The target was a ricin B lectin domain-containing protein from Agaricomycetes: MYISLPAGPVDVQRHLSTIVPAIDTERYTITNAKFLNAALLRDANSESDVVAAAAAAEITPNEVWHITLLSNKRYTIQNYGAASFATCRFRATKGDNVVGGACSQQWLILESRIDGRYIISPLNADLCWGLKDDENDTPVTLASTPRDLKNQWIFCKVSM

The starting design was a 90-residue minibinder: MSKKLSKEQLEKLYEQLKELILAYFKAEKAGDREAEREAERQIRRAIQGNEDLEDEVYILMQGIDDSGDLEEQVEDIIEQLAEFVEELAQ

Predicted starting complex, target first:
Amino acid sequence: MYISLPAGPVDVQRHLSTIVPAIDTERYTITNAKFLNAALLRDANSESDVVAAAAAAEITPNEVWHITLLSNKRYTIQNYGAASFATCRFRATKGDNVVGGACSQQWLILESRIDGRYIISPLNADLCWGLKDDENDTPVTLASTPRDLKNQWIFCKVSM
Amino acid sequence: MSKKLSKEQLEKLYEQLKELILAYFKAEKAGDREAEREAERQIRRAIQGNEDLEDEVYILMQGIDDSGDLEEQVEDIIEQLAEFVEELAQ
Repeated sequence: MYISLPAGPVDVQRHLSTIVPAIDTERYTITNAKFLNAALLRDANSESDVVAAAAAAEITPNEVWHITLLSNKRYTIQNYGAASFATCRFRATKGDNVVGGACSQQWLILESRIDGRYIISPLNADLCWGLKDDENDTPVTLASTPRDLKNQWIFCKVSM
Repeated sequence: MSKKLSKEQLEKLYEQLKELILAYFKAEKAGDREAEREAERQIRRAIQGNEDLEDEVYILMQGIDDSGDLEEQVEDIIEQLAEFVEELAQ
């Protein structure tokens, strides 16, 4: 275990209450840890794919995501340019697309063993956001290998 | 949102969720992707803004399988959800 918590139920409860989420409520770009392509949503049409592409010289609104930390330590991920939320199927399976939707979905965002890299997962599924390659507009799809760098992401704050 | 719902509002929500969850799984079993997506959208809209409710509904829906009667499983989900909500209200 990588958490050095004191033994005992009371001590465990106290330490859990002091765990600070690594990602706070803010605007971010989300870039792939292996390919460095940025996640974006090109339009607000229902169920349009979230895709990744080489970062433009100037950050565009469609590459910016408003990430909100909820009181239950989950997150919503809303595209700033398109105003759509990142969502996937309720009963997600490997290879499913992450798409834009009008209603939010809760996500887990957990730091990997390497500082500054994150795994984005739907609730109660052994799946995570990933990319198959570095091509422009490759869809972000759910992958089953969270330790692979192509399935990890870097969040950089964007000052308006 | 931790917005508190009245008992009457909760009963209406449970009735709505029962029908929507049933529709979701019937569509999933039939391979009707469009009907499945529509039911999913309606479920999300019904629970949006209730953070703990959203989490619990999502978790409970993962437990439905082909081993038994769908209607009975959905009724069990709604009962478990109501118990969860009552525990939050203390």

The site consisted mostly of target loops. Phe90 offered an aromatic surface between the positive Arg89 and Arg91, and binder helices 1, 2 and 3 gathered around it. Helix 2 also reached the target's Glu47 and Cys103, while helix 3 ran past Leu70, Arg74, Gln106 and Leu123. Nothing here was measured: every structure and every effect on binding is a prediction.

## Trial 1: positions 51 and 55

Glu51Tyr/Asp55Glu was predicted to improve binding over the starting design and became the baseline. In helix 3, Tyr51 gave up glutamate's hydrogen bonds to target Ser71 and Asn72, but lay against Gln106 as well as Leu70. The longer Glu55 kept the salt bridge to target Arg74 and added a hydrogen bond to Asn72. Either mutation could have supplied the gain.

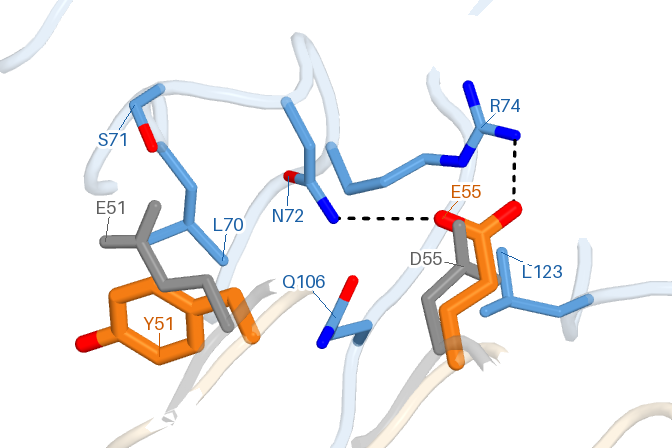
Glu51Tyr/Asp55Glu, with old side chains in gray, new ones in orange, and target residues, including Leu70, Asn72, Arg74 and Gln106, in blue. Only one of the repeated predictions is pictured each time, with dashes for its possible hydrogen bonds; some don't hold up in repeat predictions, and the text doesn't count them.

## Trial 2: position 48

Gln48Asn reduced predicted binding and was dropped. Gln48, in the loop after helix 2, had rested on target Cys103, whereas asparagine, one methylene shorter, found no lasting partner. The lost packing may have mattered, despite new contacts from helix 3 to target Thr76 and Gln106.

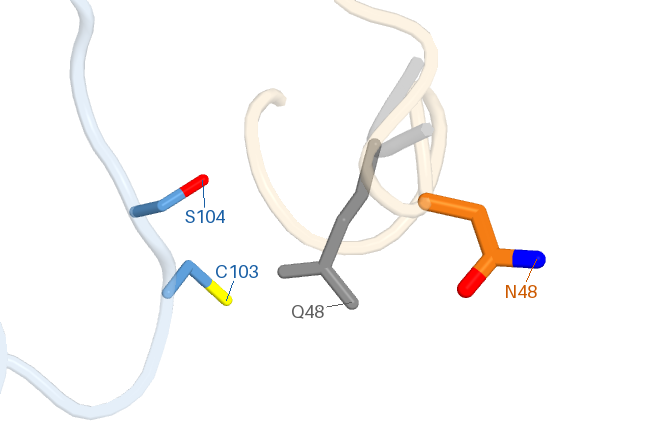
Gln48Asn beside target Cys103 and Ser104.

## Trial 3: positions 48, 54, 55 and 64

Gln48Asn/Glu54Gln/Glu55Ala/Ile64Val was predicted to stabilize the complex, and all four mutations entered the baseline. Glu54 had hydrogen-bonded to target Gln106; Gln54, whose amide can both donate and accept, also engaged the side chain and backbone of Ser104. Ala55 traded its polar contacts for simple packing on target Arg74, and Val64 preserved a loop backbone hydrogen bond to Arg91. This time Asn48 did reach target Cys103, so its shortness was no fixed obstacle. The Ser104 bonds were a plausible source of the gain, though their effect was not isolated.

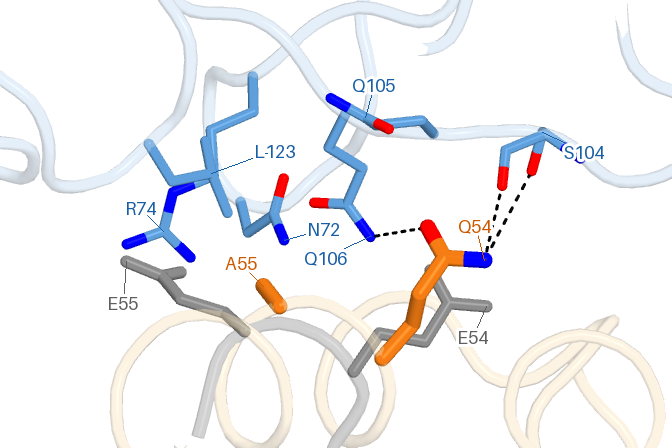
Glu55Ala and Glu54Gln with target Asn72, Arg74, Ser104 and Gln106.

## Trial 4: positions 43 and 62

With Ile43Glu/Gln62Arg, the design was far less likely to bind, by the model, and the baseline stood. Glu43 in helix 2 still touched target Phe90, but put a carboxylate where a hydrocarbon had met the ring. Arg62 in helix 3 bonded to the backbone of target Asn124, losing glutamine's hydrogen bonds with Phe90 and Arg91, and binder Met61 also let go of Arg91. Both mutations may have disturbed the hold on this loop.

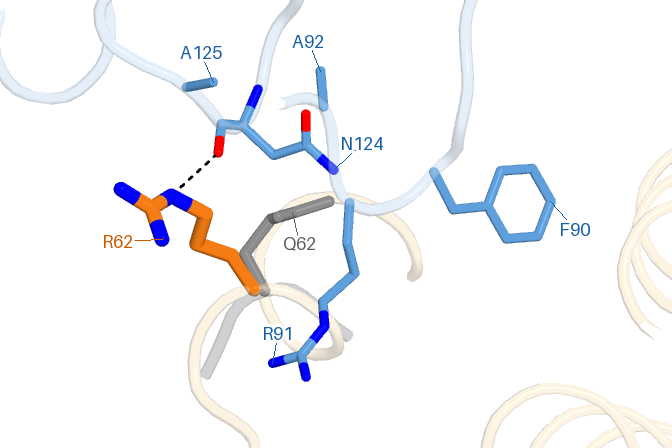
Gln62Arg near target Phe90, Arg91 and Asn124.

## Trial 5: positions 41 and 43

Arg41Glu/Ile43Glu was predicted to impair binding and was not kept. Reversing the charge at 41 removed a salt bridge from helix 2 to target Glu47, and Glu43 again sat against Phe90. Its presence in both this loss and the previous one suggested that the ring favored a nonpolar neighbor, although Ile43Glu was not tested alone.

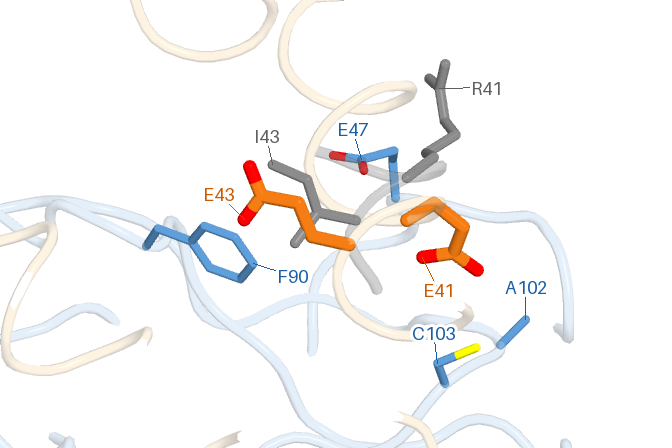
Arg41Glu/Ile43Glu with target Glu47, Phe90, Ala102 and Cys103.

## Trial 6: position 24

Tyr24Phe left predicted binding essentially unchanged, so tyrosine stayed. Either ring at this helix 1 position packed against target Phe90 and Arg91, implying that the hydroxyl contributed little.

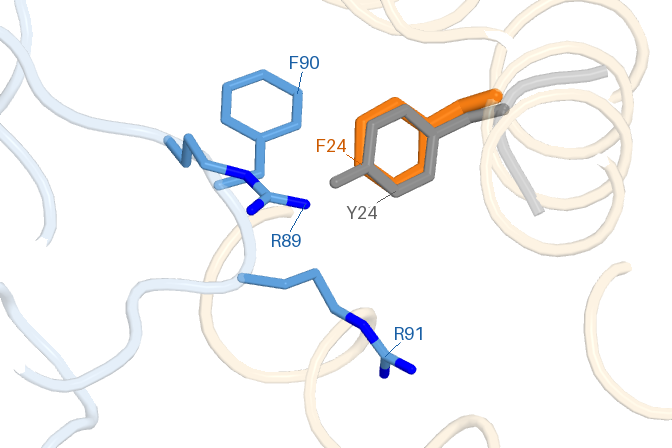
Tyr24Phe next to target Arg89, Phe90 and Arg91.

## Trial 7: position 36

Glu36Ile was about as likely to bind as the baseline, by the model, and was not adopted. The salt bridge from helix 2 to target Arg89 vanished, and isoleucine made no consistent contact in its place. Such bridges can be worth little when water competes for the charges. Binder Asn48 also slipped off target Cys103 without evident cost.

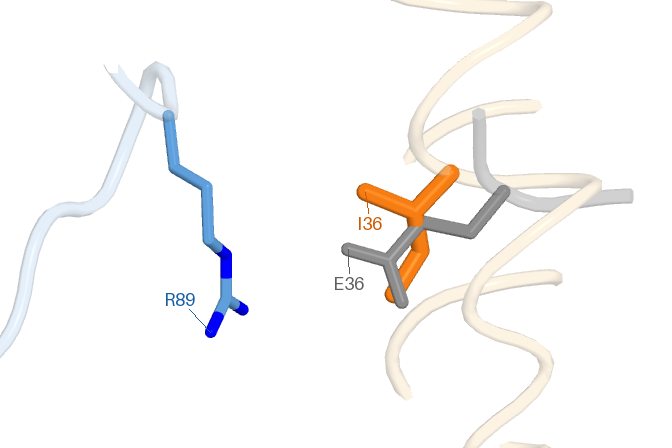
Glu36Ile and target Arg89.

## Trial 8: position 58

Tyr58Trp improved predicted binding and was carried forward. From helix 3, tyrosine had covered target Phe90 and Gln105. The larger indole kept those contacts, extended to Cys88 and Leu123, and hydrogen-bonded to the Leu123 backbone. It probably filled the space between these loops more completely while offering a suitably placed donor.

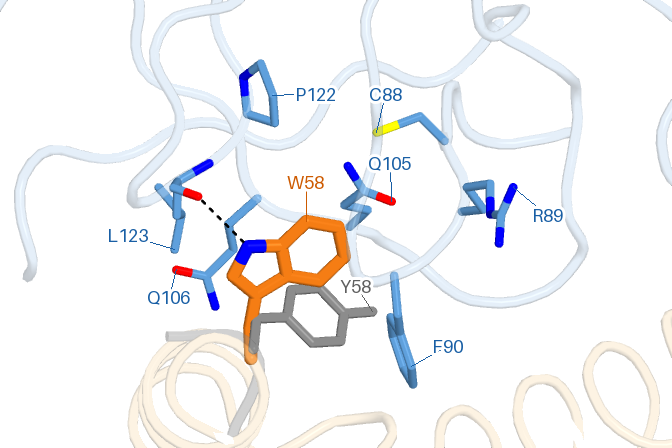
Tyr58Trp among target Cys88, Phe90, Gln105 and Leu123.

## Trial 9: position 54

Gln54Thr was predicted to destabilize the complex severely, and glutamine was retained. The short, branched threonine lost the hydrogen bonds to target Ser104 and Gln106, only grazing the latter. This single mutation pointed to a need for polar reach at 54, though threonine's poorer fit to a helix may also have counted.

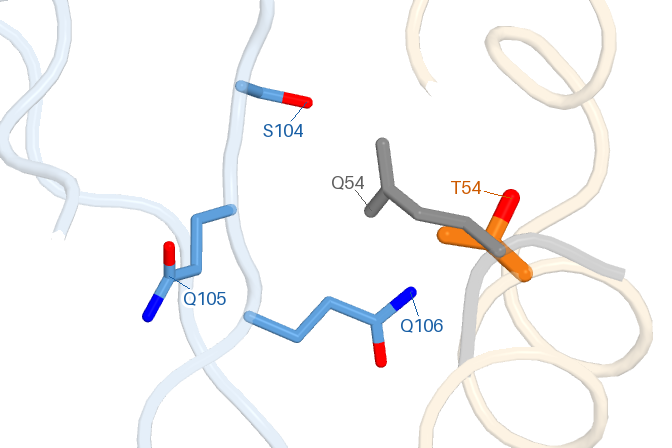
Gln54Thr facing target Ser104, Gln105 and Gln106.

## Trial 10: positions 36 and 40

Glu36Arg/Glu40Arg sharply reduced predicted binding and was discarded. In the baseline, Glu36 paired with target Arg89, while Glu40 lay against Arg89 and Phe90 and hydrogen-bonded to the Phe90 backbone. The variant could not be placed reliably on the target, so its contacts were unknown. Repulsion between the new arginines in helix 2 and the positive target loop was a reasonable inference.

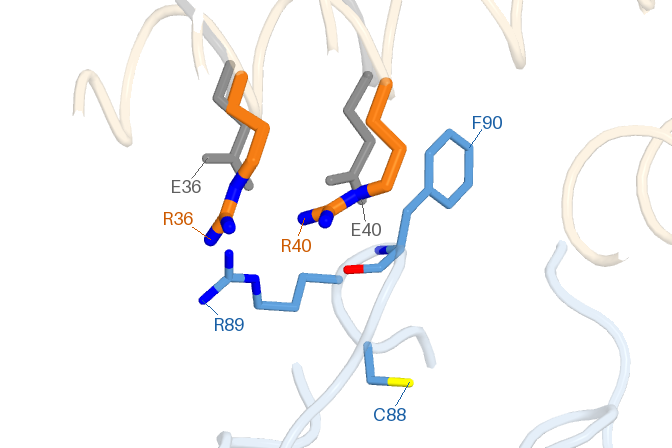
Glu36Arg/Glu40Arg, with the variant laid onto the earlier design's pose, near target Cys88, Arg89 and Phe90.

## Trial 11: positions 33, 43, 44 and 58

Arg33Gln/Ile43Leu/Arg44Trp/Trp58Tyr was predicted to impair binding greatly, leaving the baseline in place. Gln33 removed a positive charge near target Arg89, and Leu43 still met Phe90. Trp44 packed broadly but lacked arginine's hydrogen bonds to target Cys88 and Gln105. Tyr58 left Cys88 and Gln105 for Asn124, and binder Gln54 lost its bonds to Ser104. Undoing Tyr58Trp probably explained part of the loss, but the shares could not be separated.

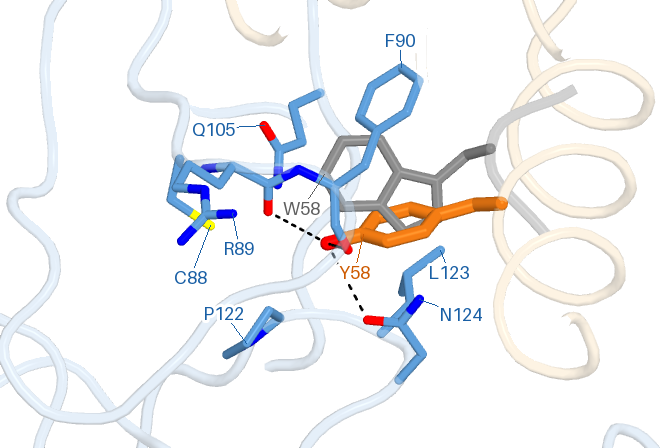
Trp58Tyr with target Cys88, Phe90, Gln105, Leu123 and Asn124.

## Trial 12: positions 51, 52, 54 and 55

Tyr51Phe/Asp52Ile/Gln54Leu/Ala55Val made the design much less likely to bind, by the model, and was set aside. No dependable arrangement of the complex emerged. Beforehand, Tyr51 had contacted target Leu70 and Gln106, while Asp52 and Ala55 only skimmed the surface. Leucine cannot reproduce the side-chain hydrogen bonds of Gln54, which made it a likely contributor, in keeping with trial 9.

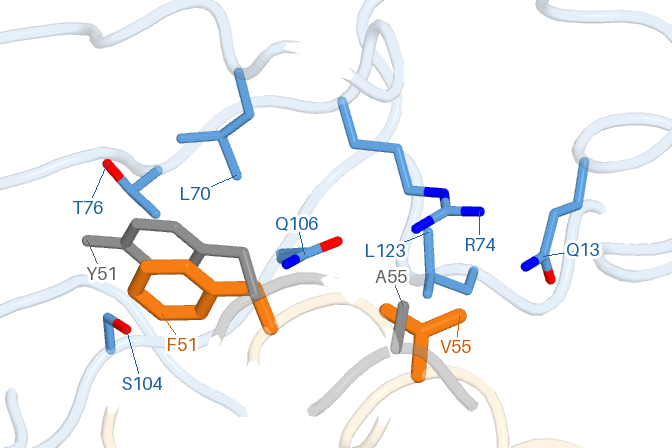
Tyr51Phe and Ala55Val with target Leu70, Arg74, Gln106 and Leu123.

## Trial 13: position 40

After Glu40Asp, predicted binding was reduced, so glutamate remained. Aspartate carried the same charge and still touched target Phe90, but lost the hydrogen bond to its backbone and the packing against Arg89. Negative charge alone was apparently insufficient without the length to position it.

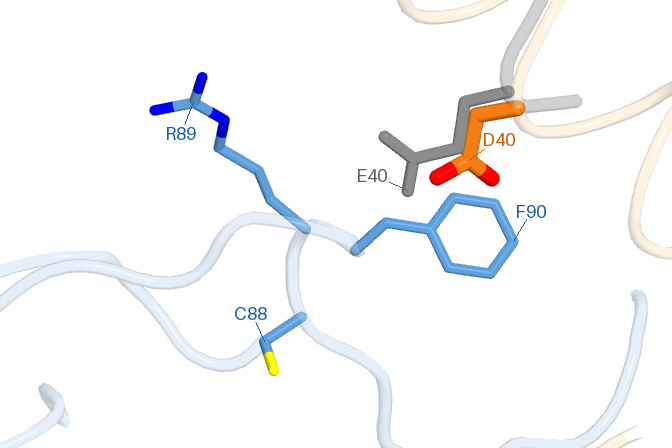
Glu40Asp beside target Cys88, Arg89 and Phe90.

## Trial 14: positions 41 and 59

Arg41His/Ile59Phe made no appreciable difference to predicted binding and was not retained. In helix 3, Phe59 spread over target Gln13, Arg14, Arg74, Leu123 and Asn124, where isoleucine had made only glancing contact. His41 lost the salt bridge to target Glu47, but binder Arg37 formed one instead. Gains and losses may have canceled, or neither may have mattered much.

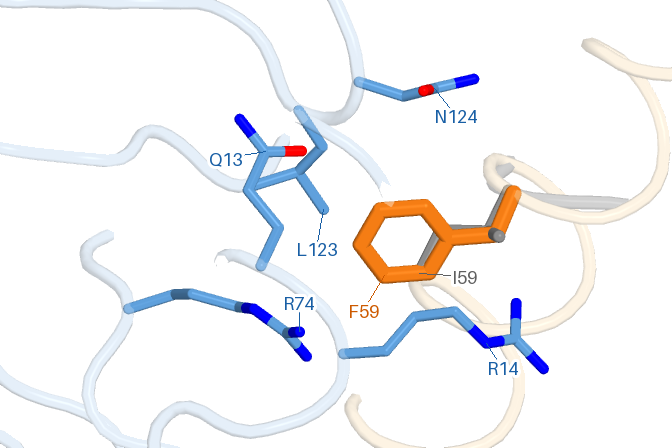
Ile59Phe among target Gln13, Arg14, Arg74, Leu123 and Asn124.

## Trial 15: position 66

Asp66Val was predicted to stabilize the complex and joined the baseline. In the loop after helix 3, aspartate had no persistent target contact, and valine merely brushed Arg91, so direct contacts did not explain the result. The effect may have been indirect: binder Gln62 gained hydrogen bonds to target Leu123 and Asn124, and binder Arg37 paired with Glu47.

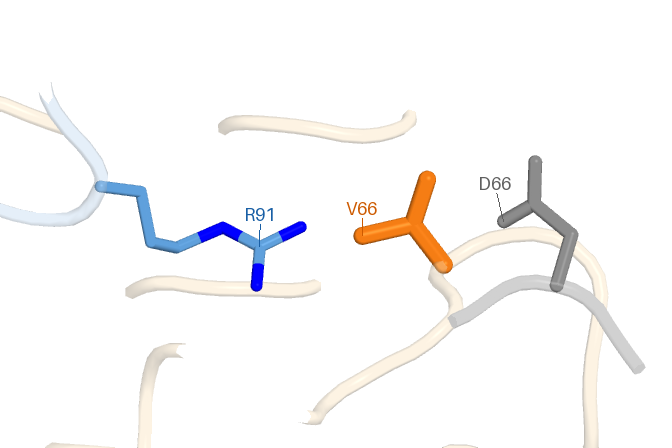
Asp66Val near target Arg91, with the old binder laid onto the new pose.

## Trial 16: position 44

With Arg44Lys, predicted binding was about the same, and arginine was kept. Lysine preserved the hydrogen bond from helix 2 to the target's Cys88 backbone and the packing on Phe90 and Cys103, while losing the bond to Gln105. Either long, positive donor seemed adequate.

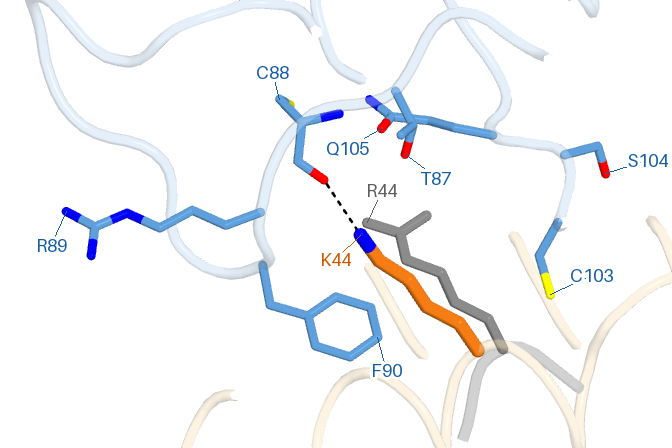
Arg44Lys with target Cys88, Phe90, Cys103 and Gln105.

## The resulting design

The best design overall was the baseline from trial 15: MSKKLSKEQLEKLYEQLKELILAYFKAEKAGDREAEREAERQIRRAINGNYDLQAEVWILMQGVDVSGDLEEQVEDIIEQLAEFVEELAQ

It carried Gln48Asn/Glu51Tyr/Glu54Gln/Asp55Ala/Tyr58Trp/Ile64Val/Asp66Val relative to the start. By the model, it was far more likely to bind than the starting design, and its interface was predicted with confidence.

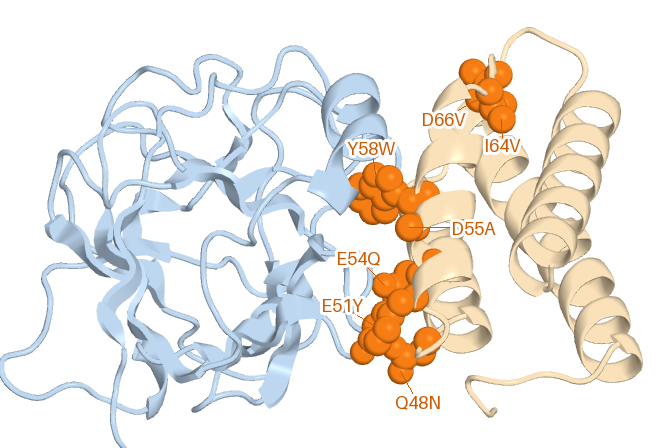
The whole final complex, with the target in pale blue, the binder in pale orange, and side chains that differ from the start as orange spheres.

## What the target favored

The predictions favored a binder that surrounded target Phe90 with nonpolar surface and hydrogen-bonded to the nearby loops. On the binder, that meant tryptophan over tyrosine at 58, with Ile43, Met61 and either tyrosine or phenylalanine at 24 completing the packing. The clearest polar preferences were for glutamine at 54, reaching target Ser104 and Gln106, and glutamate at 40, reaching the Phe90 backbone. Arginine or lysine served at 44. Valine was preferred to aspartate at 66 for uncertain reasons, while Tyr51, Asn48, Ala55 and Val64 were supported only in combinations.

The predictions argued against shortening binder residues 40 or 54. With less certainty, because the mutations came in groups, they also disfavored an acid at 43, arginines at 36 and 40 together, arginine at 62, tryptophan at 44, and hydrophobic replacements across 51 to 55. The salt bridge from 36 appeared dispensable, and added bulk at 59, tried alongside His41, brought no net predicted benefit.